# Designing a nanobody against a tetracyclin repressor-like domain

The target is a tetracyclin repressor-like C-terminal domain-containing protein from unclassified Candidatus Eisenbacteria; the sequence may represent just one domain.

Target sequence: MDDPEHDFWHAVDAIRERDPRYRREAYAFLMAALGHAVASLPAERRMDPQRRHLSGGELVDGAVALARREFGVMAPTVFREWGVTRAEDLGVMVFQLVEAGQLSARPEDRLEDFAGGPDLLERLGDEARTGPGPARA

The binder is a 118-residue nanobody, numbered sequentially rather than by an antibody scheme.

Starting binder: QVQLVQSGGGLVQAGGSLRLSCAASVRLSRFEWTGWYRQAPGKQRELVADILNDGGTLYADSGKGRFTISRDNAKNTVYLQMNRLKPEDTAVYYCHAEGGLSWMPPAWGQGTQVTVSS

In silico complex, binder last:
Amino acid sequence: MDDPEHDFWHAVDAIRERDPRYRREAYAFLMAALGHAVASLPAERRMDPQRRHLSGGELVDGAVALARREFGVMAPTVFREWGVTRAEDLGVMVFQLVEAGQLSARPEDRLEDFAGGPDLLERLGDEARTGPGPARA
Amino acid sequence: QVQLVQSGGGLVQAGGSLRLSCAASVRLSRFEWTGWYRQAPGKQRELVADILNDGGTLYADSGKGRFTISRDNAKNTVYLQMNRLKPEDTAVYYCHAEGGLSWMPPAWGQGTQVTVSS
């Protein structure tokens, strides 16, 4: 039986040969964020098959929470280095991992599930989220 | 195309034990939940047990204390050990594997009959 971690990095390297927008480390982080968000669901949701699945927005929420915990004030800088500056970037990586057989599959028309929320970098703790500007209105 | 192939099951006397197995054609780590549902005649399909990718387990009340779910990632196989079986455990048991996002459809095994005679 092949080593799952070796197969994961092989798949990521193949993705990046075709589309090098995102660093290798960002893909591993995304997998961790998905697991973290699922594990953080309340027990009543996890036991309810109709409510236990994350929306794209909930995955983004989990990624923000995990990034703030792991990187602190450096989280926006790490994400910029990874090329992950919009919530939609997380969606693109999910679809890439699905195409590479690292996540189970549905059609690509789900990108909108990741869009429409506040700026990702702002949520990671840039000035707009941590210190309101002097001008309002 | 995910394939889940079940084995185990059959006829057993009340108080007995069975072990169900479910082997996946892909790595189980691709899924956040792997586990078992069951459906008795005339009833809705119900969750029995799940194991999460991080190893956490969830059990429905119907089998709590009697059933144990486990997972062998090297073999891509999930197991359900069922002890102290009762006639009300009689059902078709389905293994499943599900992603964590709402648009990721579950994969299902073919089903196996468990019959517990009084």

The site combines helical residues of the target, including Met31, Leu34 and Val38, with loops spanning Pro49 to Ser55 and Gly101 to Arg106. All structures and outcomes here come from computed predictions, not from measurements. Each mutant is built on and compared with the reference, the best design so far.

## 1. R27K and F31Q

Once R27K and F31Q are made, the binder is predicted to grip the target more loosely than the reference does. In the reference, CDR1's Arg27 forms salt bridges with the target's Asp2 and Asp7 and rests against Pro4, while the binder's Phe31 grazes target Ser104. The mutant has no reliable modelled placement, so neither substitution can be singled out. Both are dropped.

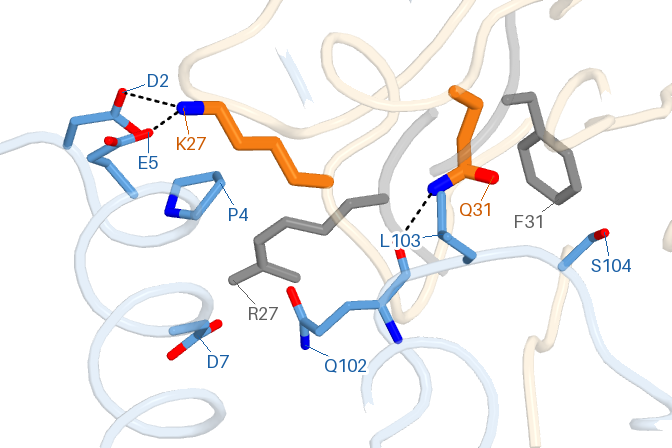
R27K and F31Q near target Asp2, Pro4, Asp7 and Ser104, with old side chains gray, new ones orange and target residues blue. Throughout, dashed lines are the polar contacts of just the one model drawn; the text counts only contacts that most of the models share.

## 2. N53R and S102K

N53R and S102K together make the binder a better predicted partner. In CDR2, Asn53 has no consistent contact, whereas arginine just reaches the target's Met31 and Leu34. In CDR3, Lys102 retains serine's backbone hydrogen bond to target Leu54 and adds packing along His53, Leu54 and Ser55. Longer side chains may cover more surface, though their contributions cannot be separated. This mutant becomes the reference.

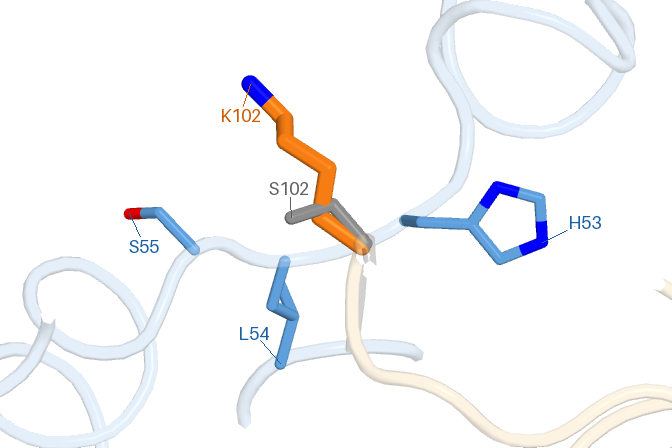
S102K beside target His53, Leu54 and Ser55.

## 3. E32W

E32W, within CDR1, strongly disfavors predicted binding. The binder's Glu32 lies against the target's Leu34 and Val38, hydrophobic neighbors that might seem to invite tryptophan. Yet the mutant cannot be positioned with confidence, perhaps because the rigid indole is too large for the space beside this helix. Glu32 stays.

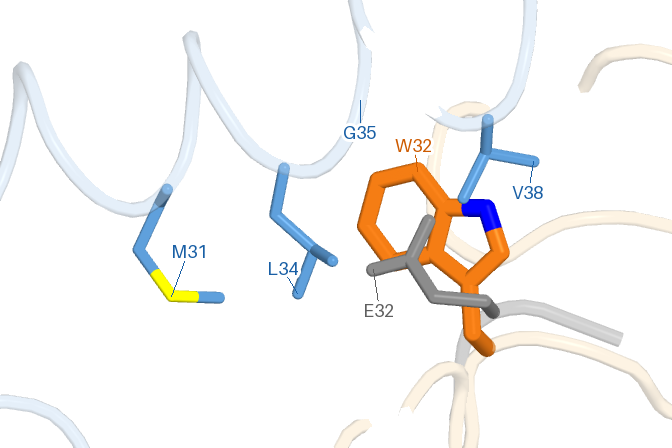
E32W beside target Met31, Leu34, Gly35 and Val38.

## 4. D50W and E98L

Following D50W and E98L, predicted binding is greatly reduced. The binder's Asp50 in CDR2 and Glu98 in CDR3 both form salt bridges with target Arg52, and Glu98 also hydrogen-bonds to target His53. Hydrophobic replacements cannot offset the arginine's charge, a likely reason why no dependable complex emerges. Both acids stay.

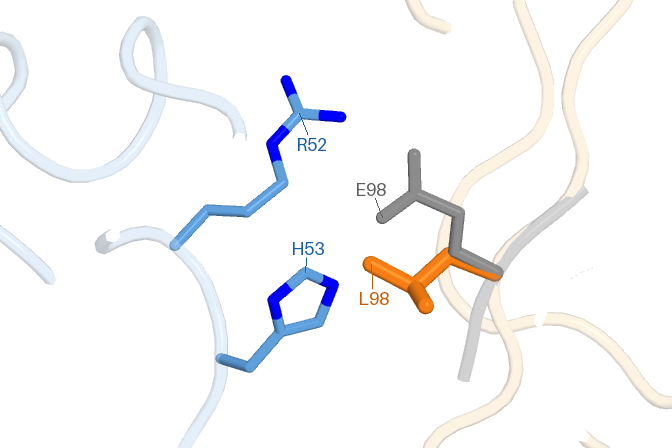
E98L laid onto the earlier design's pose, near target Arg52 and His53.

## 5. D50Y

The computed effect of D50Y is strongly unfavorable, and the binding arrangement is uncertain. Here the binder keeps Glu98, so replacing Asp50 alone is enough to do the damage. Tyrosine can hydrogen-bond, but it is bulky and uncharged; target Arg52 appears to need a compact, acidic partner here. The reference stands.

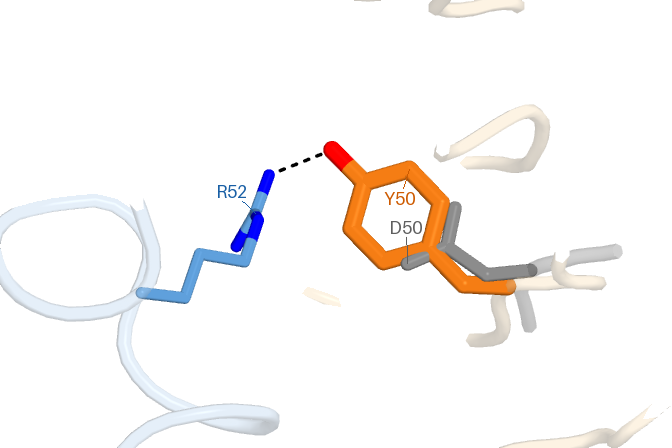
D50Y beside target Arg52.

## 6. L101D

Summed up briefly, the prediction for L101D is much worse. CDR3's Leu101 sits against the target's Leu54 and Leu59. Aspartate would have to shed water to enter these nonpolar surroundings, which probably explains why the mutant finds no convincing placement. Leu101 stays.

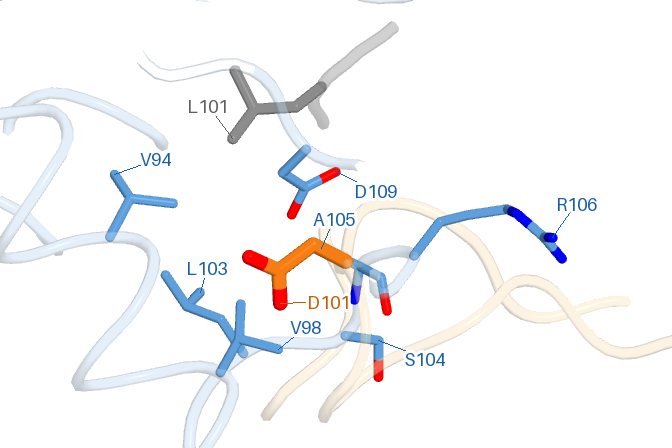
L101D laid onto the earlier design's pose, near target Val94, Val98, Leu103 and Arg106.

## 7. R27A

Once R27A is made, the binder is expected to hold the target about as tightly as the reference does. Alanine gives up the salt bridges to target Asp2 and Asp7 and makes no lasting contact. Those pairs may be worth little because water competes for them. This casts suspicion on F31Q in the first mutant, without proving it responsible. The reference keeps Arg27.

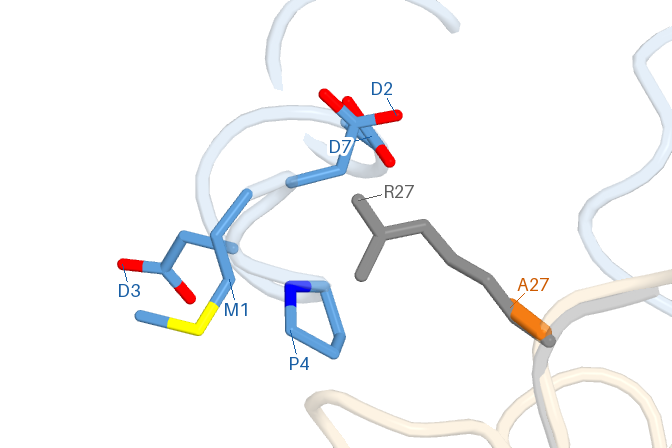
R27A near target Asp2, Pro4 and Asp7.

## 8. R30V and M104E

R30V and M104E leave predicted binding about the same. In CDR1, Val30 trades arginine's packing on target Gly101 for Gln102, Leu103 and Ser104, while keeping the backbone hydrogen bond to Ser104. In CDR3, Met104 lies against target Ser104 and Ala105, whereas glutamate only brushes target Arg106. Small gains and losses here and elsewhere may cancel. The pair is not adopted.

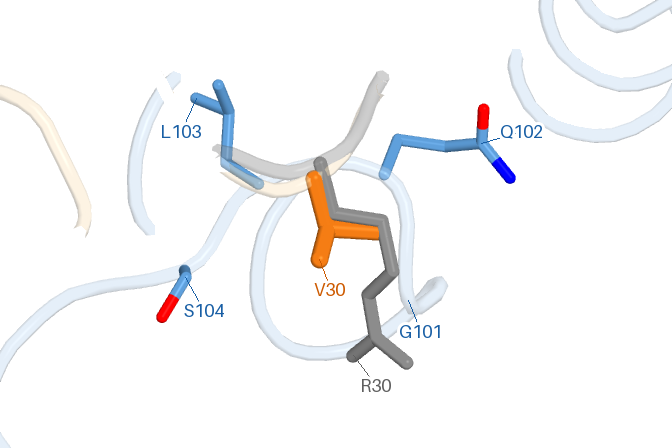
R30V beside target Gly101, Gln102, Leu103 and Ser104.

## 9. L52I and G100I

L52I in CDR2 and G100I in CDR3 strongly disfavor modelled binding, leaving no trustworthy structure of the complex. In the reference, the binder's Leu52 only skims target Val38, but its Gly100 makes a backbone hydrogen bond with target Leu54. A branched side chain could obstruct that close approach, although G100I is not tested alone. Neither substitution is kept.

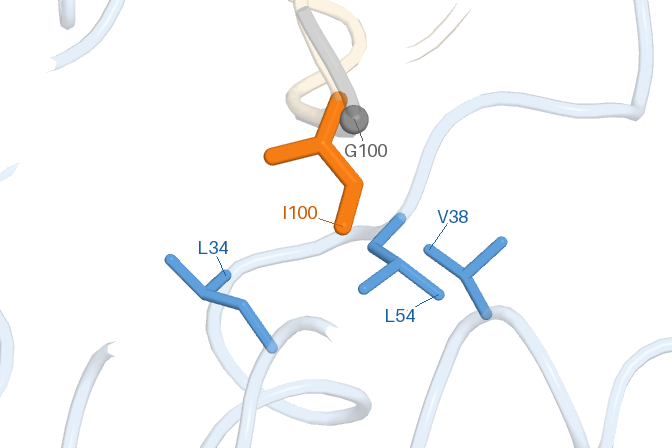
G100I near target Leu34, Val38 and Leu54.

## 10. W33Y and M104E

Following W33Y and M104E, predicted binding is enhanced. CDR1's Trp33 packs against the target's Val38, Arg46 and Arg52. Tyrosine loses Arg46 but keeps the others and adds a hydrogen bond to the Arg52 backbone. The binder's Glu104 covers target Ser104 and Ala105 much as methionine does. The new bond is a plausible source of the gain, though this pair cannot establish that. Both substitutions enter the reference.

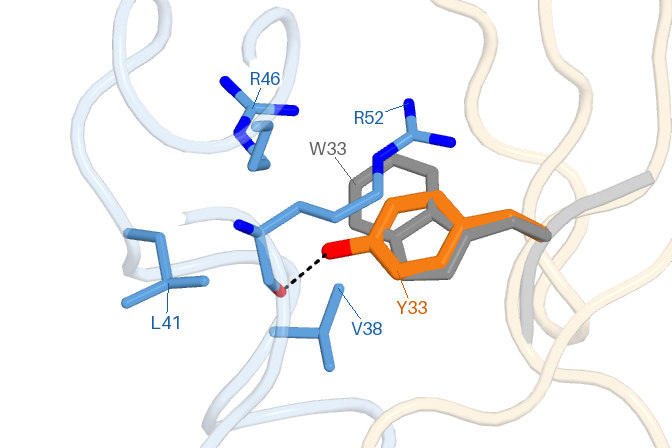
W33Y among target Val38, Leu41, Arg46 and Arg52.

## 11. R53K and L58F

The predicted effect of R53K with L58F is strongly unfavorable. In CDR2, Arg53 now hydrogen-bonds to the backbone of target Met31, which the shorter lysine scarcely reaches. The binder's Leu58 contacts target Arg46 and Met47, while phenylalanine keeps only Arg46. The backbone bond between binder Arg30 and target Ser104 also disappears. Conserving charge or hydrophobicity apparently does not conserve fit, and both substitutions are dropped.

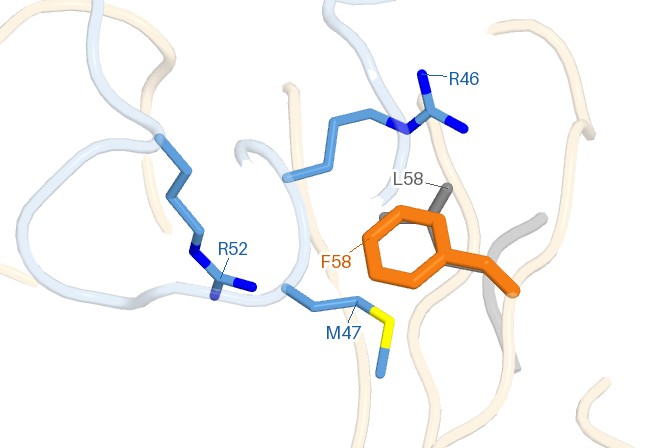
L58F near target Arg46, Met47 and Arg52.

## 12. Y33F

In a word, the prediction for Y33F is worse. The binder's Phe33 still packs against target Val38 and Arg52, but without a hydroxyl it cannot hydrogen-bond to the Arg52 backbone. Because only that group is removed, this is good evidence that the bond contributes. Tyr33 stays.

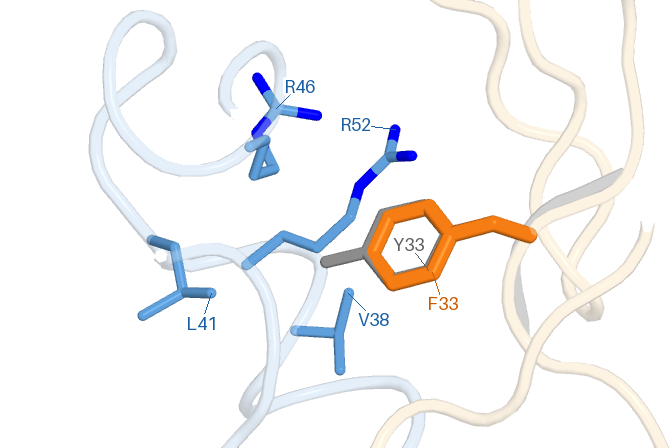
Y33F among target Val38, Leu41, Arg46 and Arg52.

## 13. S29I and L101V

Once S29I and L101V are made, the binder is predicted to grip far more loosely. CDR1 position 29 touches the target only lightly with either residue. The binder's Leu101, however, nestles among target Leu34, Leu54, Leu59, Val94 and Ala105, whereas valine merely grazes Leu34, His53 and Leu54. Valine is probably too short to fill this pocket, though S29I may share the blame. The reference is unchanged.

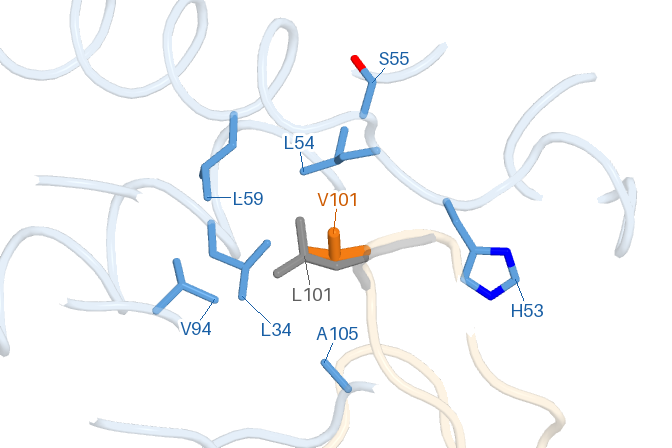
L101V near target Leu34, Leu54, Leu59, Val94 and Ala105.

## 14. D54S and G99L

D54S and G99L make the binder a poorer predicted partner. In CDR2, serine loses Asp54's faint contact with target Ala39. In CDR3, Gly99 lightly touches target His53 and Ser104, while leucine packs against target Leu103. Meanwhile the binder's Arg30 loses both its contact with Leu103 and its backbone bond to Ser104, suggesting that the added bulk displaces a neighbor. Neither substitution is kept.

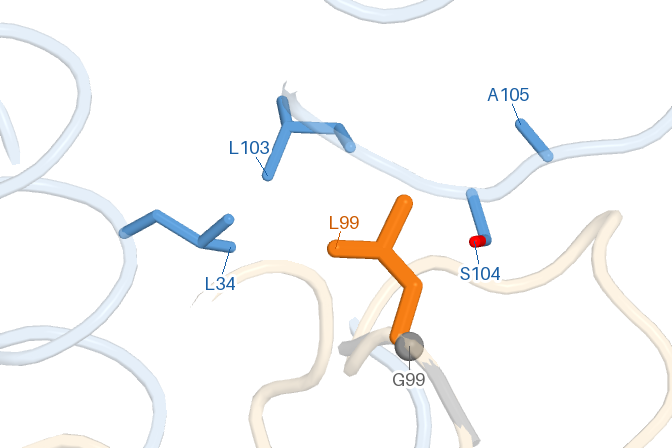
G99L near target Leu34, Leu103, Ser104 and Ala105.

## 15. R30V

R30V alone has a roughly neutral influence on predicted binding. The binder's Val30 gives up arginine's contact with target Gly101 and a side-chain hydrogen bond to Ser104, but preserves the packing on Gln102 and Leu103 and the backbone bond to Ser104. The main chain seems to matter more here than the charge. The reference retains Arg30.

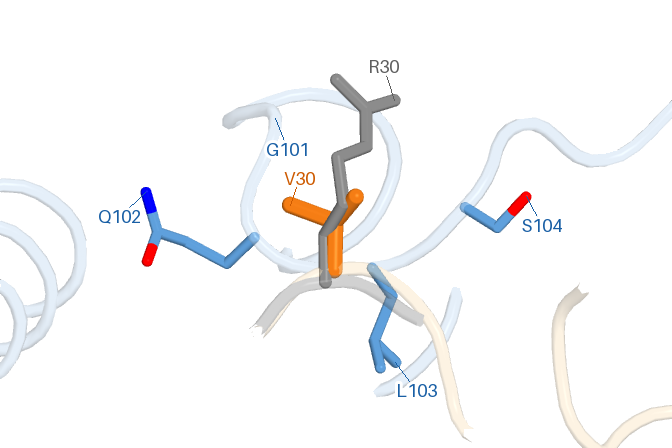
R30V against target Gly101, Gln102, Leu103 and Ser104.

## 16. L58V and E98Q

Following L58V and E98Q, modelled binding is sharply reduced. The binder's Val58 loses target Met47 and hardly reaches Arg46. Its Gln98 hydrogen-bonds to target Arg52, His53 and the Pro49 backbone, but cannot form glutamate's salt bridge with Arg52. The new hydrogen bonds evidently do not make up for the lost charge, the lost packing, or both. The pair is dropped.

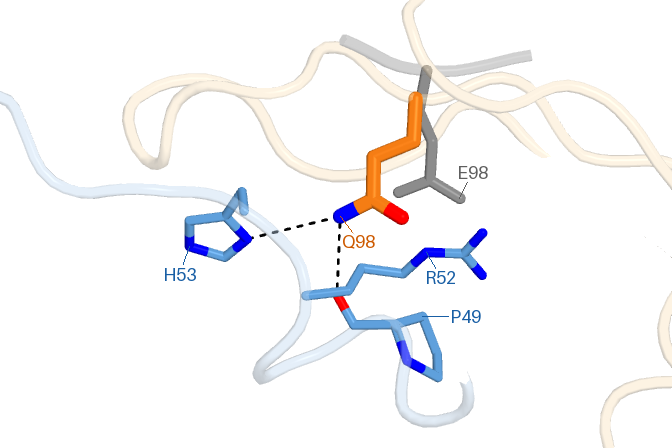
E98Q near target Pro49, Arg52 and His53.

## 17. Y33I and E104Y

The expected effect of Y33I with E104Y is strongly unfavorable. The binder's Ile33 still touches target Val38 and Arg52 but, like phenylalanine, lacks the bond to the Arg52 backbone. Its Tyr104 contacts target Ser104 and Ala105 as glutamate does. The missing bond probably contributes, but these contacts do not fully explain the size of the drop. The reference stands.

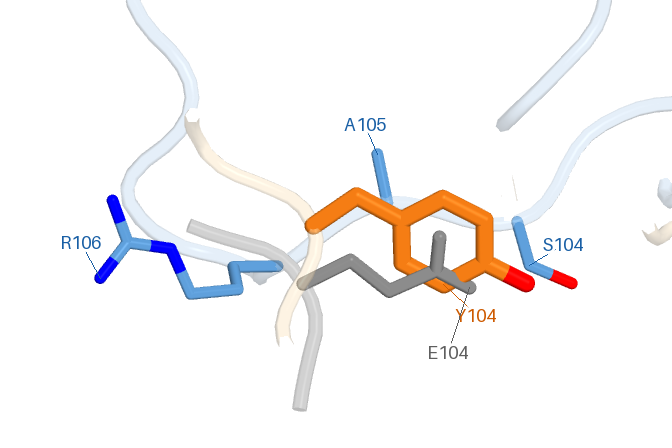
E104Y beside target Ser104, Ala105 and Arg106.

## 18. W103G

In a word, the prediction for W103G is better. CDR3's Trp103 lies against the target's Arg106 and Arg110, while glycine makes only glancing contact with Arg106. The contacts do not explain the gain; glycine may let the loop settle with less strain. This mutant becomes the reference.

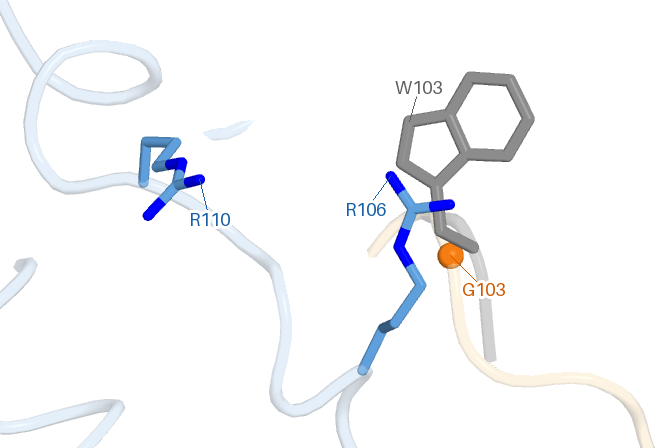
W103G near target Arg106 and Arg110.

## What the target wants from a binder

The best design overall carries W33Y, N53R, S102K, W103G and M104E. It is predicted to bind far better than the starting nanobody, with a confidently modelled interface.

Final binder: QVQLVQSGGGLVQAGGSLRLSCAASVRLSRFEYTGWYRQAPGKQRELVADILRDGGTLYADSGKGRFTISRDNAKNTVYLQMNRLKPEDTAVYYCHAEGGLKGEPPAWGQGTQVTVSS

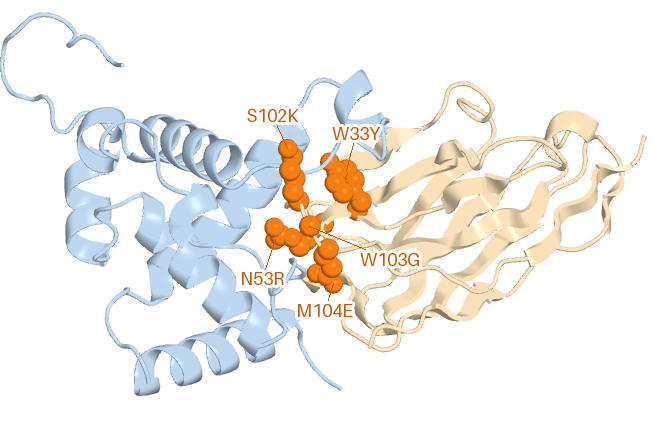
The final complex, with the target pale blue, the binder pale orange and side chains that differ from the start shown as orange spheres.

The predictions favor a binder that surrounds target Arg52, with acids at positions 50 and 98 and a tyrosine at 33 whose hydroxyl reaches the arginine's backbone. They also favor leucine at binder position 101, filling the pocket lined by target Leu34, Leu54, Leu59 and Val94. On either side, the binder's Gly100 and Lys102 pair their backbones with target Leu54.

With less certainty, because the substitutions come in pairs, the predictions favor binder Arg53 reaching target Met31, binder Leu58 against target Arg46 and Met47, and glycines at binder positions 99 and 100. Binder position 103 does better with glycine than with tryptophan. Position 27 tolerates alanine, and position 30 tolerates valine, which keeps the backbone bond to target Ser104.

The changes to avoid, on these predictions, are removing the acids around target Arg52, losing the binder's Tyr33 hydroxyl, placing a charged or shorter side chain at 101, and putting bulky rings at 32 or 50.